# A nanobody against a lactate/malate dehydrogenase N-terminal domain

The starting design is a 125-residue nanobody that sits across a helix and a neighbouring strand of its target, a lactate/malate dehydrogenase N-terminal domain-containing protein from a Gammaproteobacteria bacterium. All structures and binding effects here are computed rather than measured, and they may be mistaken.

Target sequence: MKEINVAVTGGAGQIAYSLLPRLVSGETFGVDTKVNLRLIEIPQVVDKLEGTIMELIDCGFEQTGSLLATADIKEGVKDAHWVLLVGSIPRGIVV

Starting nanobody: QVQLVESGGGLVQTGGSLRLSCAASGRTSDIARVGWFRQAPGKEREFVSSIRWNGDTTFYANSVKGRFTISRDNAKNTVYLQMNSLKAEDTAVYYCAAGRPYLIGIQDEPAYAYWGQGTQVTVSS

A model of the two together, with the target as the first chain:
Amino acid sequence: MKEINVAVTGGAGQIAYSLLPRLVSGETFGVDTKVNLRLIEIPQVVDKLEGTIMELIDCGFEQTGSLLATADIKEGVKDAHWVLLVGSIPRGIVV
Amino acid sequence: QVQLVESGGGLVQTGGSLRLSCAASGRTSDIARVGWFRQAPGKEREFVSSIRWNGDTTFYANSVKGRFTISRDNAKNTVYLQMNSLKAEDTAVYYCAAGRPYLIGIQDEPAYAYWGQGTQVTVSS
């Protein structure tokens, strides 16, 4: 199975909530592609992403790779093949 | 900065029980969660269970649900893994790992910054 790294800004937002399952289900990158997901949020909300990660694990898709969340945008975009700018990002840091 | 020491491993018969301990020391404010992983001979290391350091949220791999219980003793900075109804496939080196506050993950090794040296659990038939 091919692997890719996908970063998503604004991962705690409503748009991200409907998008994330599609990223790790094989619908977006194909059924033969495992997706390692990096969720990026500001420090004030990043802790909510633990629940989001639990929900994605419970979906049980074979295409779901690693699921990580961080408030450090440089860590979140490191080695990313795709960066999805769903929410706002800190001024001065753009990939 | 954070040291983790596992103990409580050993030899036990199928159906038996063991309790593993993970004692944390150093900068424990740098710990957000503690997880257990295991590596059987010839296999990749796999997630077993995790618990929030300052909370009651727990998570278990499907293969151990109902048999293993993770818990924490705040006074001792220690996390426990109670393993009941042990099976031959539970034979592995068990590792304790700790995740930092701002890199969040549940079952994926990259989320865990600190690792212990491991303790052997052997389940004989």
């Amino acid at each position: 199975m091919k692997e890719i790294n996908v970063a998503v800004t604004g991962g705690a937002g409503q748009i991200a909530y409907s998008l994330l399952p599609r990223l790790v289900s094989g619908e977006t990158f194909g059924v033969d592609t495992k997706v390692n997901l990096r969720l990026i949020e500001i420090p004030q909300v990043v802790d909510k992403l633990e629940g989001t990660i639990m929900e994605l694990i419970d979906c049980g898709f074979e295409q779901t790779g690693s699921l990580l969340a961080t408030a450090d945008i440089k860590e979140g975009v490191k080695d990313a093949h795709w960066v999805l700018l769903v929410g706002s990002i800190p001024r001065g840091i753009v990939v | 900065q954070v040291q983790l020491v596992e103990s409580g491993g050993g030899l036990v018969q199928t159906g038996g029980s063991l309790r593993l301990s993970c004692a944390a020391s150093g900068r424990t404010s740098d710990i957000a969660r503690v997880g257990w992983f295991r590596q059987a001979p010839g296999k990749e290391r796999e997630f077993v269970s995790s618990i929030r350091w300052n909370g009651d949220t727990t998570f278990y791999a499907n293969s151990v649900k109902g048999r293993f219980t993770i818990s924490r003793d705040n006074a001792k900075n220690t996390v426990y893994l109670q393993m009941n109804s042990l099976k031959a496939e539970d034979t592995a080196v068990y590792y304790c790992a700790a995740g930092r506050p701002y890199l969040i993950g549940i079952q994926d090794e990259p989320a865990y910054a600190y690792w212990g040296q491991g303790t052997q659990v052997t389940v004989s038939s």

Numbering runs sequentially along each chain, not by an antibody scheme. Residues are the nanobody's unless identified as the target's.

CDR3 runs along the target strand, with Tyr102, Ile104 and Asp108 hydrogen-bonding to target Thr70, Ala69 and Leu67, respectively. Ile104, Ile106 and Gln107 lean on the helical surface between target Val46 and Ile57. From CDR2, Arg52 forms a salt bridge with target Glu50, while Thr57 and Phe59 rest on target Met54 and Ile57. This design is the first lead.

## Valine in place of Gln107

Gln107, in CDR3, lies against target Ile57. With valine here, the design is expected to be a stronger binder, and it becomes the current lead. Valine touches the same isoleucine, so the gain probably comes from a better match: a compact hydrocarbon suits a nonpolar neighbour better than a flexible chain ending in an amide.

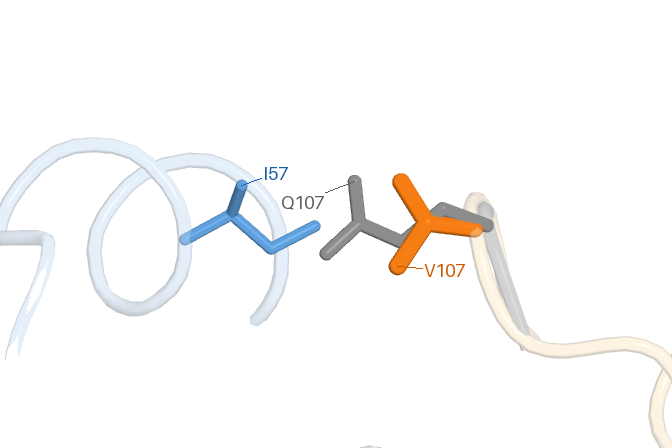
Valine in place of Gln107 beside target Ile57, with the old side chain gray, the new one orange and target residues blue. The close-ups each come from a single predicted structure, whose polar contacts are dashed; the text goes by what most predictions agree on, which may be fewer bonds.

## Leucine in place of Ile104, glycine in place of Ala111

Ile104 nestles against target Val46, Glu50 and Ala69 and shares a main-chain hydrogen bond with that alanine. Ala111, later in CDR3, only grazes target Leu68. The pair of replacements is expected to hurt badly, and the lead stands.

Leu104 keeps the hydrogen bond but trades target Val46 for Asp47 and Leu49, while Gly111 remains marginal. Tyr102 and Pro110 pick up contacts, so more contact need not mean a better design. Leucine's different branching may fit poorly, or glycine may loosen the loop; the effects cannot be separated.

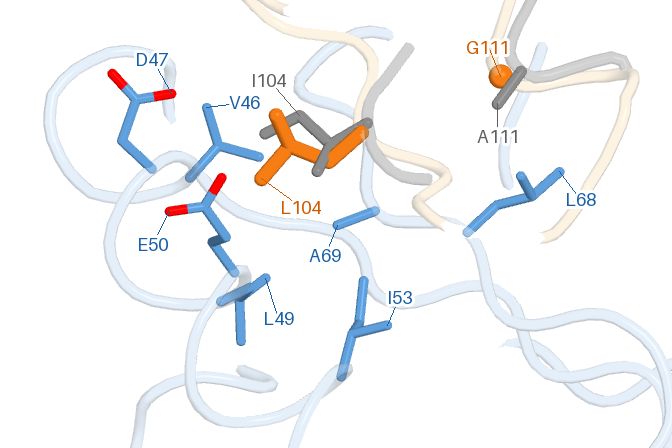
Leucine in place of Ile104 and glycine in place of Ala111, with target Val46, Asp47, Leu49, Glu50, Ile53, Leu68 and Ala69.

## Lysine in place of Leu103

Leu103 of CDR3 rests on target Leu68. Lysine is expected to leave binding about the same and is not carried forward. It gives up that leucine for a salt bridge with target Glu75, while Tyr102 moves its hydrogen bond from target Thr70 to Ala71 and touches target Pro43. The charge pair may simply repay the lost nonpolar contact.

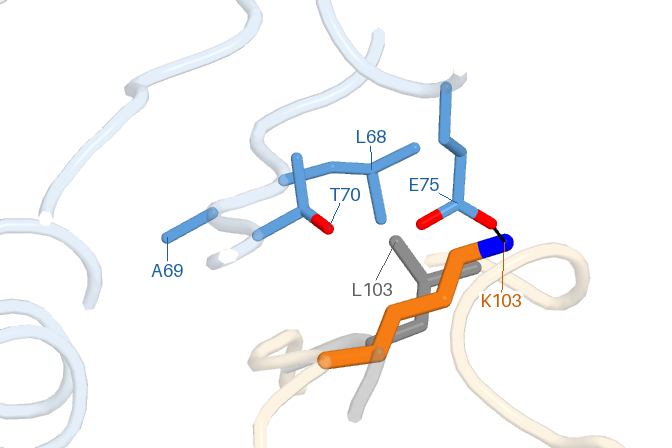
Lysine in place of Leu103, near target Leu68, Ala69, Thr70 and Glu75.

## Glutamate in place of Ile104, threonine in place of Ile106

Ile104 bridges the target's helix and strand, and Ile106 lies on target Glu50, Ile53, Met54 and Ile57. This design is expected to be a much weaker binder and is dropped. No reliable bound arrangement emerges. Both replacements put polar groups where hydrocarbon was, and glutamate would bring its charge near target Glu50, so either could be responsible.

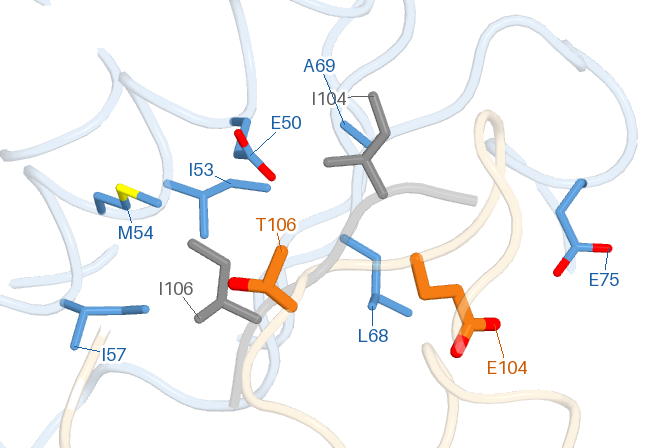
Glutamate in place of Ile104 and threonine in place of Ile106, laid onto the earlier pose by target Glu50, Ile53, Met54, Ile57, Leu68, Ala69 and Glu75.

## Valine in place of Tyr102, threonine in place of Gly105

Tyr102 bonds to target Thr70 through its backbone, and Gly105 just brushes target Leu67 and Leu68. Together these CDR3 replacements are expected to help, and both join Val107 in the current lead.

Their own contacts hardly change. Elsewhere, Asp108 now also rests on target Leu68, and Arg52 loses its packing against target Glu50. Valine and threonine both branch at the beta carbon and favor extended backbones, so they may steady the loop along the target strand. Neither can be credited alone.

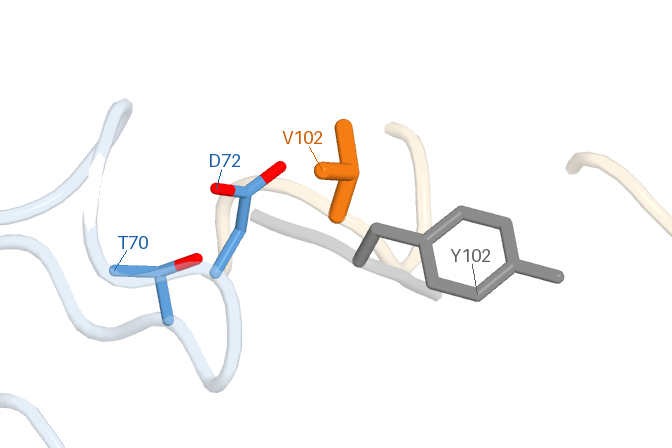
Valine in place of Tyr102, near target Thr70 and Asp72.

## Arginine in place of Asp108

Asp108 sits against target Ser66 and Leu68 and hydrogen-bonds to the backbone of target Leu67. Arginine is expected to hurt severely, so aspartate stays. The variant cannot be placed on the target with confidence. A short carboxylate can accept a hydrogen bond from a backbone amide, which the long, positive arginine side chain cannot do, and that anchor is probably lost.

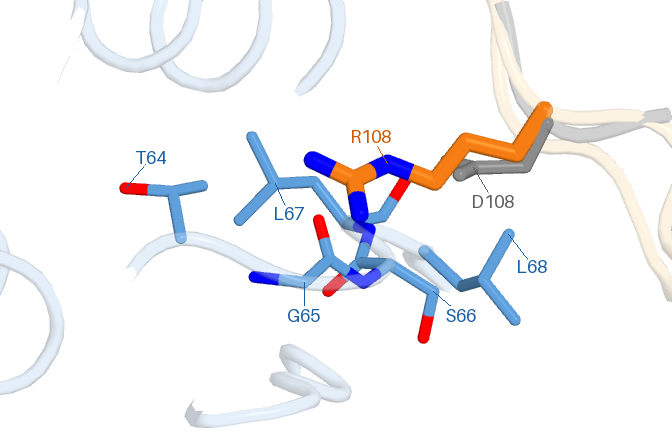
Arginine in place of Asp108, laid onto the earlier pose beside target Thr64, Gly65, Ser66, Leu67 and Leu68.

## Valine in place of Thr105, tyrosine in place of Val107

Thr105 skims target Leu67 and Leu68, while Val107 touches target Ile57. A far weaker binder is expected from this combination, and the lead is unchanged. The model finds no convincing complex. Tyrosine may be too bulky for a spot that accommodates valine or glutamine, although losing the hydroxyl of Thr105 could also matter.

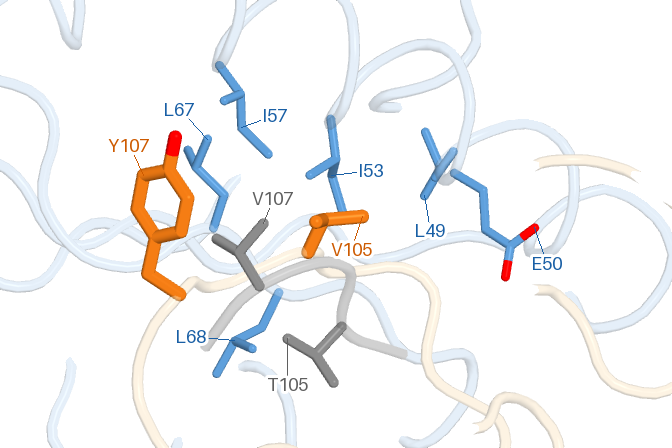
Valine in place of Thr105 and tyrosine in place of Val107, laid onto the earlier pose with target Leu49, Glu50, Ile53, Ile57, Leu67 and Leu68.

## Tyrosine in place of Phe59

In the current lead, Phe59 of CDR2 covers target Met54 and Ile57. Tyrosine is expected to make little difference, and phenylalanine is retained. The ring keeps its partners and adds contact with target Asp58, including a hydrogen bond. That bond may earn little because both groups must give up water to form it.

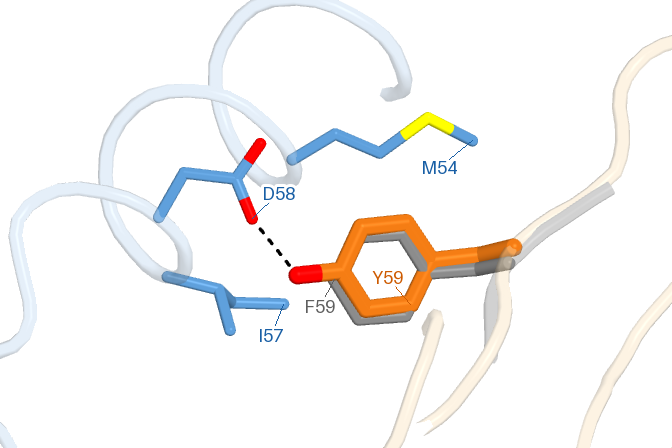
Tyrosine in place of Phe59, with target Met54, Ile57 and Asp58.

## Histidine in place of Thr57

Thr57, also in CDR2, leans on target Met54. The histidine design is expected to bind about as well as the lead and is not adopted. Histidine leaves the methionine and hydrogen-bonds to target Glu50, apparently exchanging one modest interaction for another.

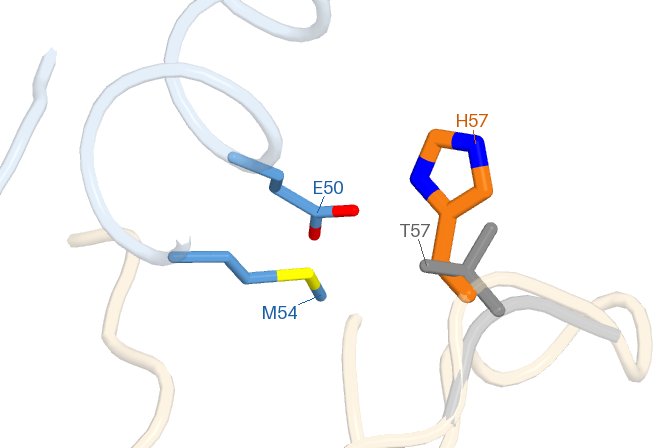
Histidine in place of Thr57, beside target Glu50 and Met54.

## Methionine in place of Ile106, threonine in place of Asp108

Ile106 fits against the target helix around Ile53 and Met54, and Asp108 holds the backbone of target Leu67. Replacing both is expected to hurt greatly, and neither change is kept. The binding mode becomes uncertain. Methionine is nonpolar but longer and floppier than isoleucine, and threonine lacks the carboxylate, so the grip on helix, strand or both may suffer.

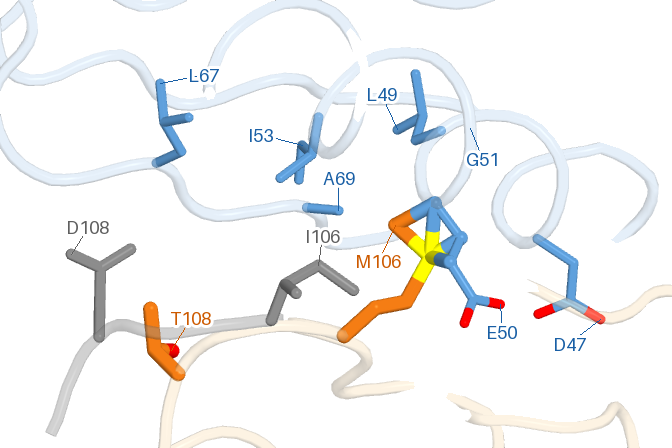
Methionine in place of Ile106 and threonine in place of Asp108, with target Asp47, Leu49, Glu50, Gly51, Ile53, Leu67 and Ala69.

## Serine in place of Phe59

The ring of Phe59 spans target Met54 and Ile57. With serine, the nanobody is expected to be a much weaker binder, so the lead remains. No trustworthy placement is found. Since tyrosine is tolerated and serine is not, the likely requirement is a broad ring covering this nonpolar patch.

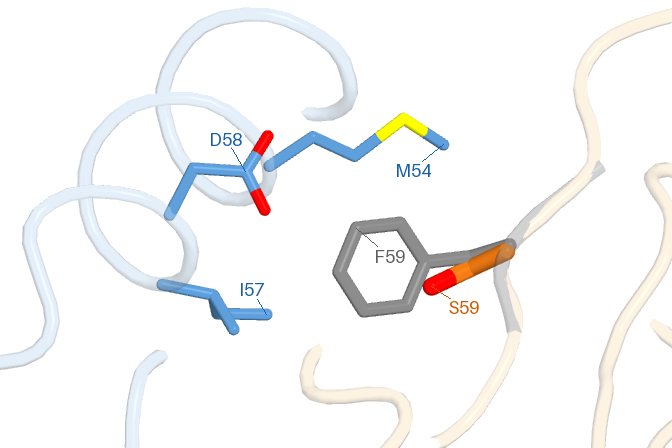
Serine in place of Phe59, laid onto the earlier pose by target Met54, Ile57 and Asp58.

## Asparagine in place of Thr57, tyrosine in place of Leu103

Thr57 touches target Met54, and Leu103 in the current lead lies against target Leu68 and Glu75. These replacements are expected to hurt substantially and are set aside.

Asn57 keeps the methionine and adds target Glu50. Tyr103 keeps its neighbours, adds target Thr70 and hydrogen-bonds to target Glu75. These contacts do not explain the loss, and neither replacement can be singled out.

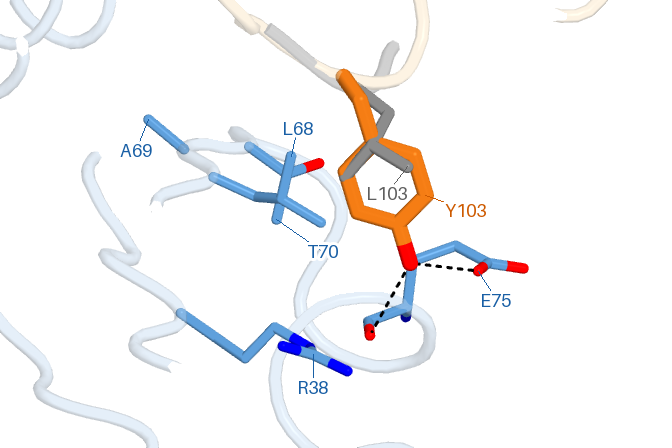
Tyrosine in place of Leu103, among target Arg38, Leu68, Ala69, Thr70 and Glu75.

## Leucine in place of Ile104, proline in place of Ile106

Ile104 pairs with target Ala69 and, like Ile106, presses on the helix at target Glu50. The resulting design is expected to be a far weaker binder and does not displace the lead. Its position on the target is unresolved. Proline removes a backbone hydrogen-bond donor and may bend the loop, but Leu104, already part of an unfavorable pair, is also suspect.

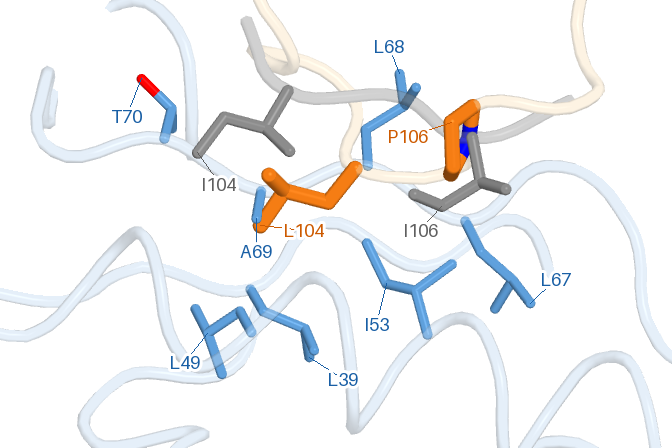
Leucine in place of Ile104 and proline in place of Ile106, laid onto the earlier pose with target Leu39, Leu49, Ile53, Leu67, Leu68, Ala69 and Thr70.

## Aspartate in place of Leu103, tyrosine in place of Ile106

Leu103 meets target Leu68 and Glu75, while Ile106 faces the target helix. This pairing is expected to hurt heavily, and the lead holds. No dependable complex is obtained. Aspartate could repel the target glutamate that lysine pairs with, and tyrosine could crowd the helix.

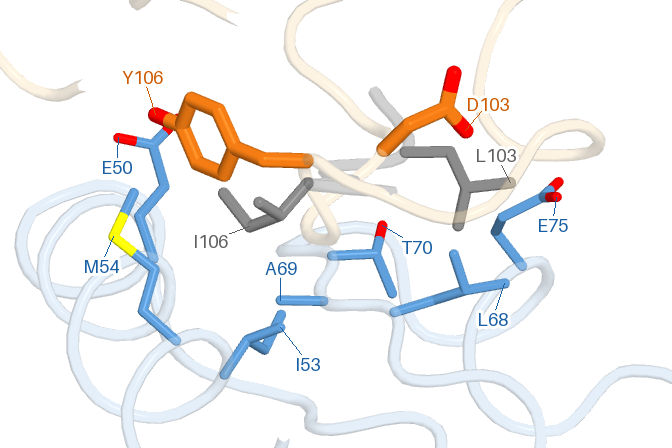
Aspartate in place of Leu103 and tyrosine in place of Ile106, laid onto the earlier pose near target Glu50, Ile53, Met54, Leu68, Ala69, Thr70 and Glu75.

## Phenylalanine in place of Ile106

Here Ile106, which contacts target Glu50, Ile53, Met54 and Ile57, is the only residue replaced. The design is expected to be a much weaker binder, and isoleucine stays. Again the model cannot settle on a bound arrangement. Phenylalanine is amply hydrophobic, so the site probably selects for shape, consistent with the poor showing of designs carrying threonine, methionine, proline or tyrosine here.

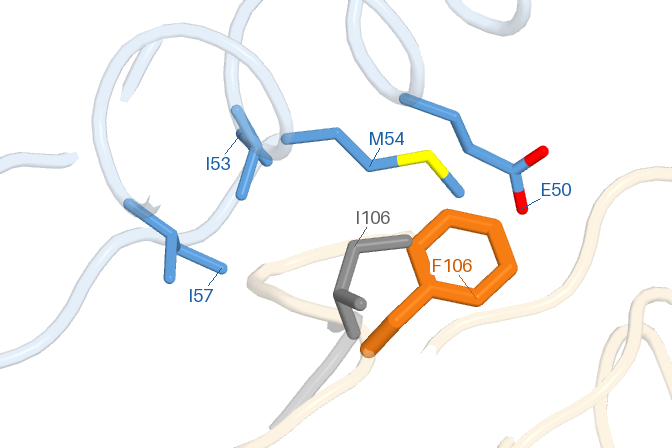
Phenylalanine in place of Ile106, laid onto the earlier pose against target Glu50, Ile53, Met54 and Ile57.

## Threonine in place of Val102

Val102 reaches target Thr70 through a backbone hydrogen bond. Threonine is expected neither to help nor to hurt appreciably, and valine is kept. The bond persists, while Arg52 regains packing on target Glu50 and adds a salt bridge with target Asp47. The similar shapes of valine and threonine, at a position that binds through its main chain, plausibly explain the tie.

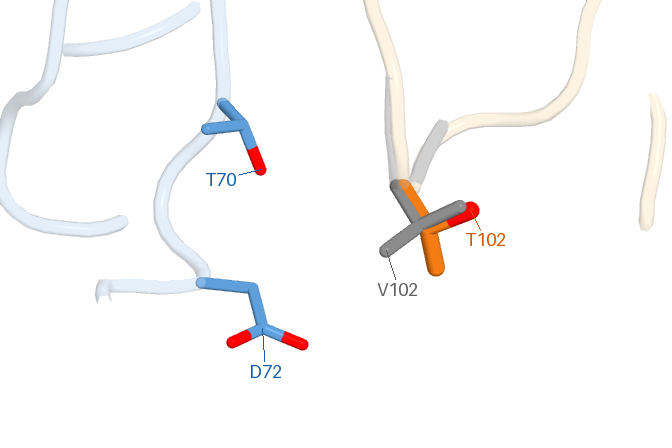
Threonine in place of Val102, near target Thr70 and Asp72.

## The final design

The best design overall carries valine in place of Tyr102, threonine in place of Gly105 and valine in place of Gln107. It is expected to be a much stronger binder than the starting nanobody, and its interface is modelled with confidence.

Final nanobody: QVQLVESGGGLVQTGGSLRLSCAASGRTSDIARVGWFRQAPGKEREFVSSIRWNGDTTFYANSVKGRFTISRDNAKNTVYLQMNSLKAEDTAVYYCAAGRPVLITIVDEPAYAYWGQGTQVTVSS

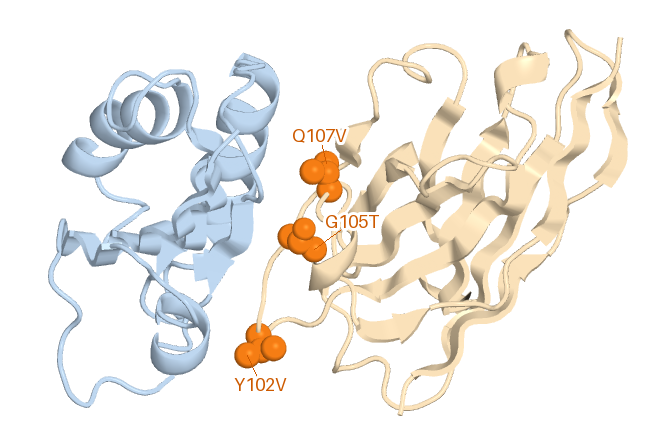
The whole final complex, with the target pale blue, the nanobody pale orange and side chains that differ from the start as orange spheres.

## What this target wants

Along the target strand, the predictions favor an extended CDR3, with backbone hydrogen bonds from positions 102 and 104 and a short acidic side chain at 108 anchoring to target Leu67. Valine or threonine serves at 102, alongside threonine at 105. Position 103 accepts leucine or lysine.

On the target helix, they favor closely fitting nonpolar groups: isoleucine at 104 and 106, valine at 107 and an aromatic ring at 59. Position 57 takes threonine or histidine. In the final model, Arg52 and the CDR1 residue Arg33 supply positive charge for target Glu50.

The predictions argue against phenylalanine at 106, arginine at 108 and serine at 59. Paired replacements also cast doubt on any other change to the two isoleucines, tyrosine at 107, asparagine at 57, and aspartate or tyrosine at 103. Extra hydrogen bonds and salt bridges bring no clear predicted gain, so nonpolar fit and the strand's hydrogen bonds appear to matter most.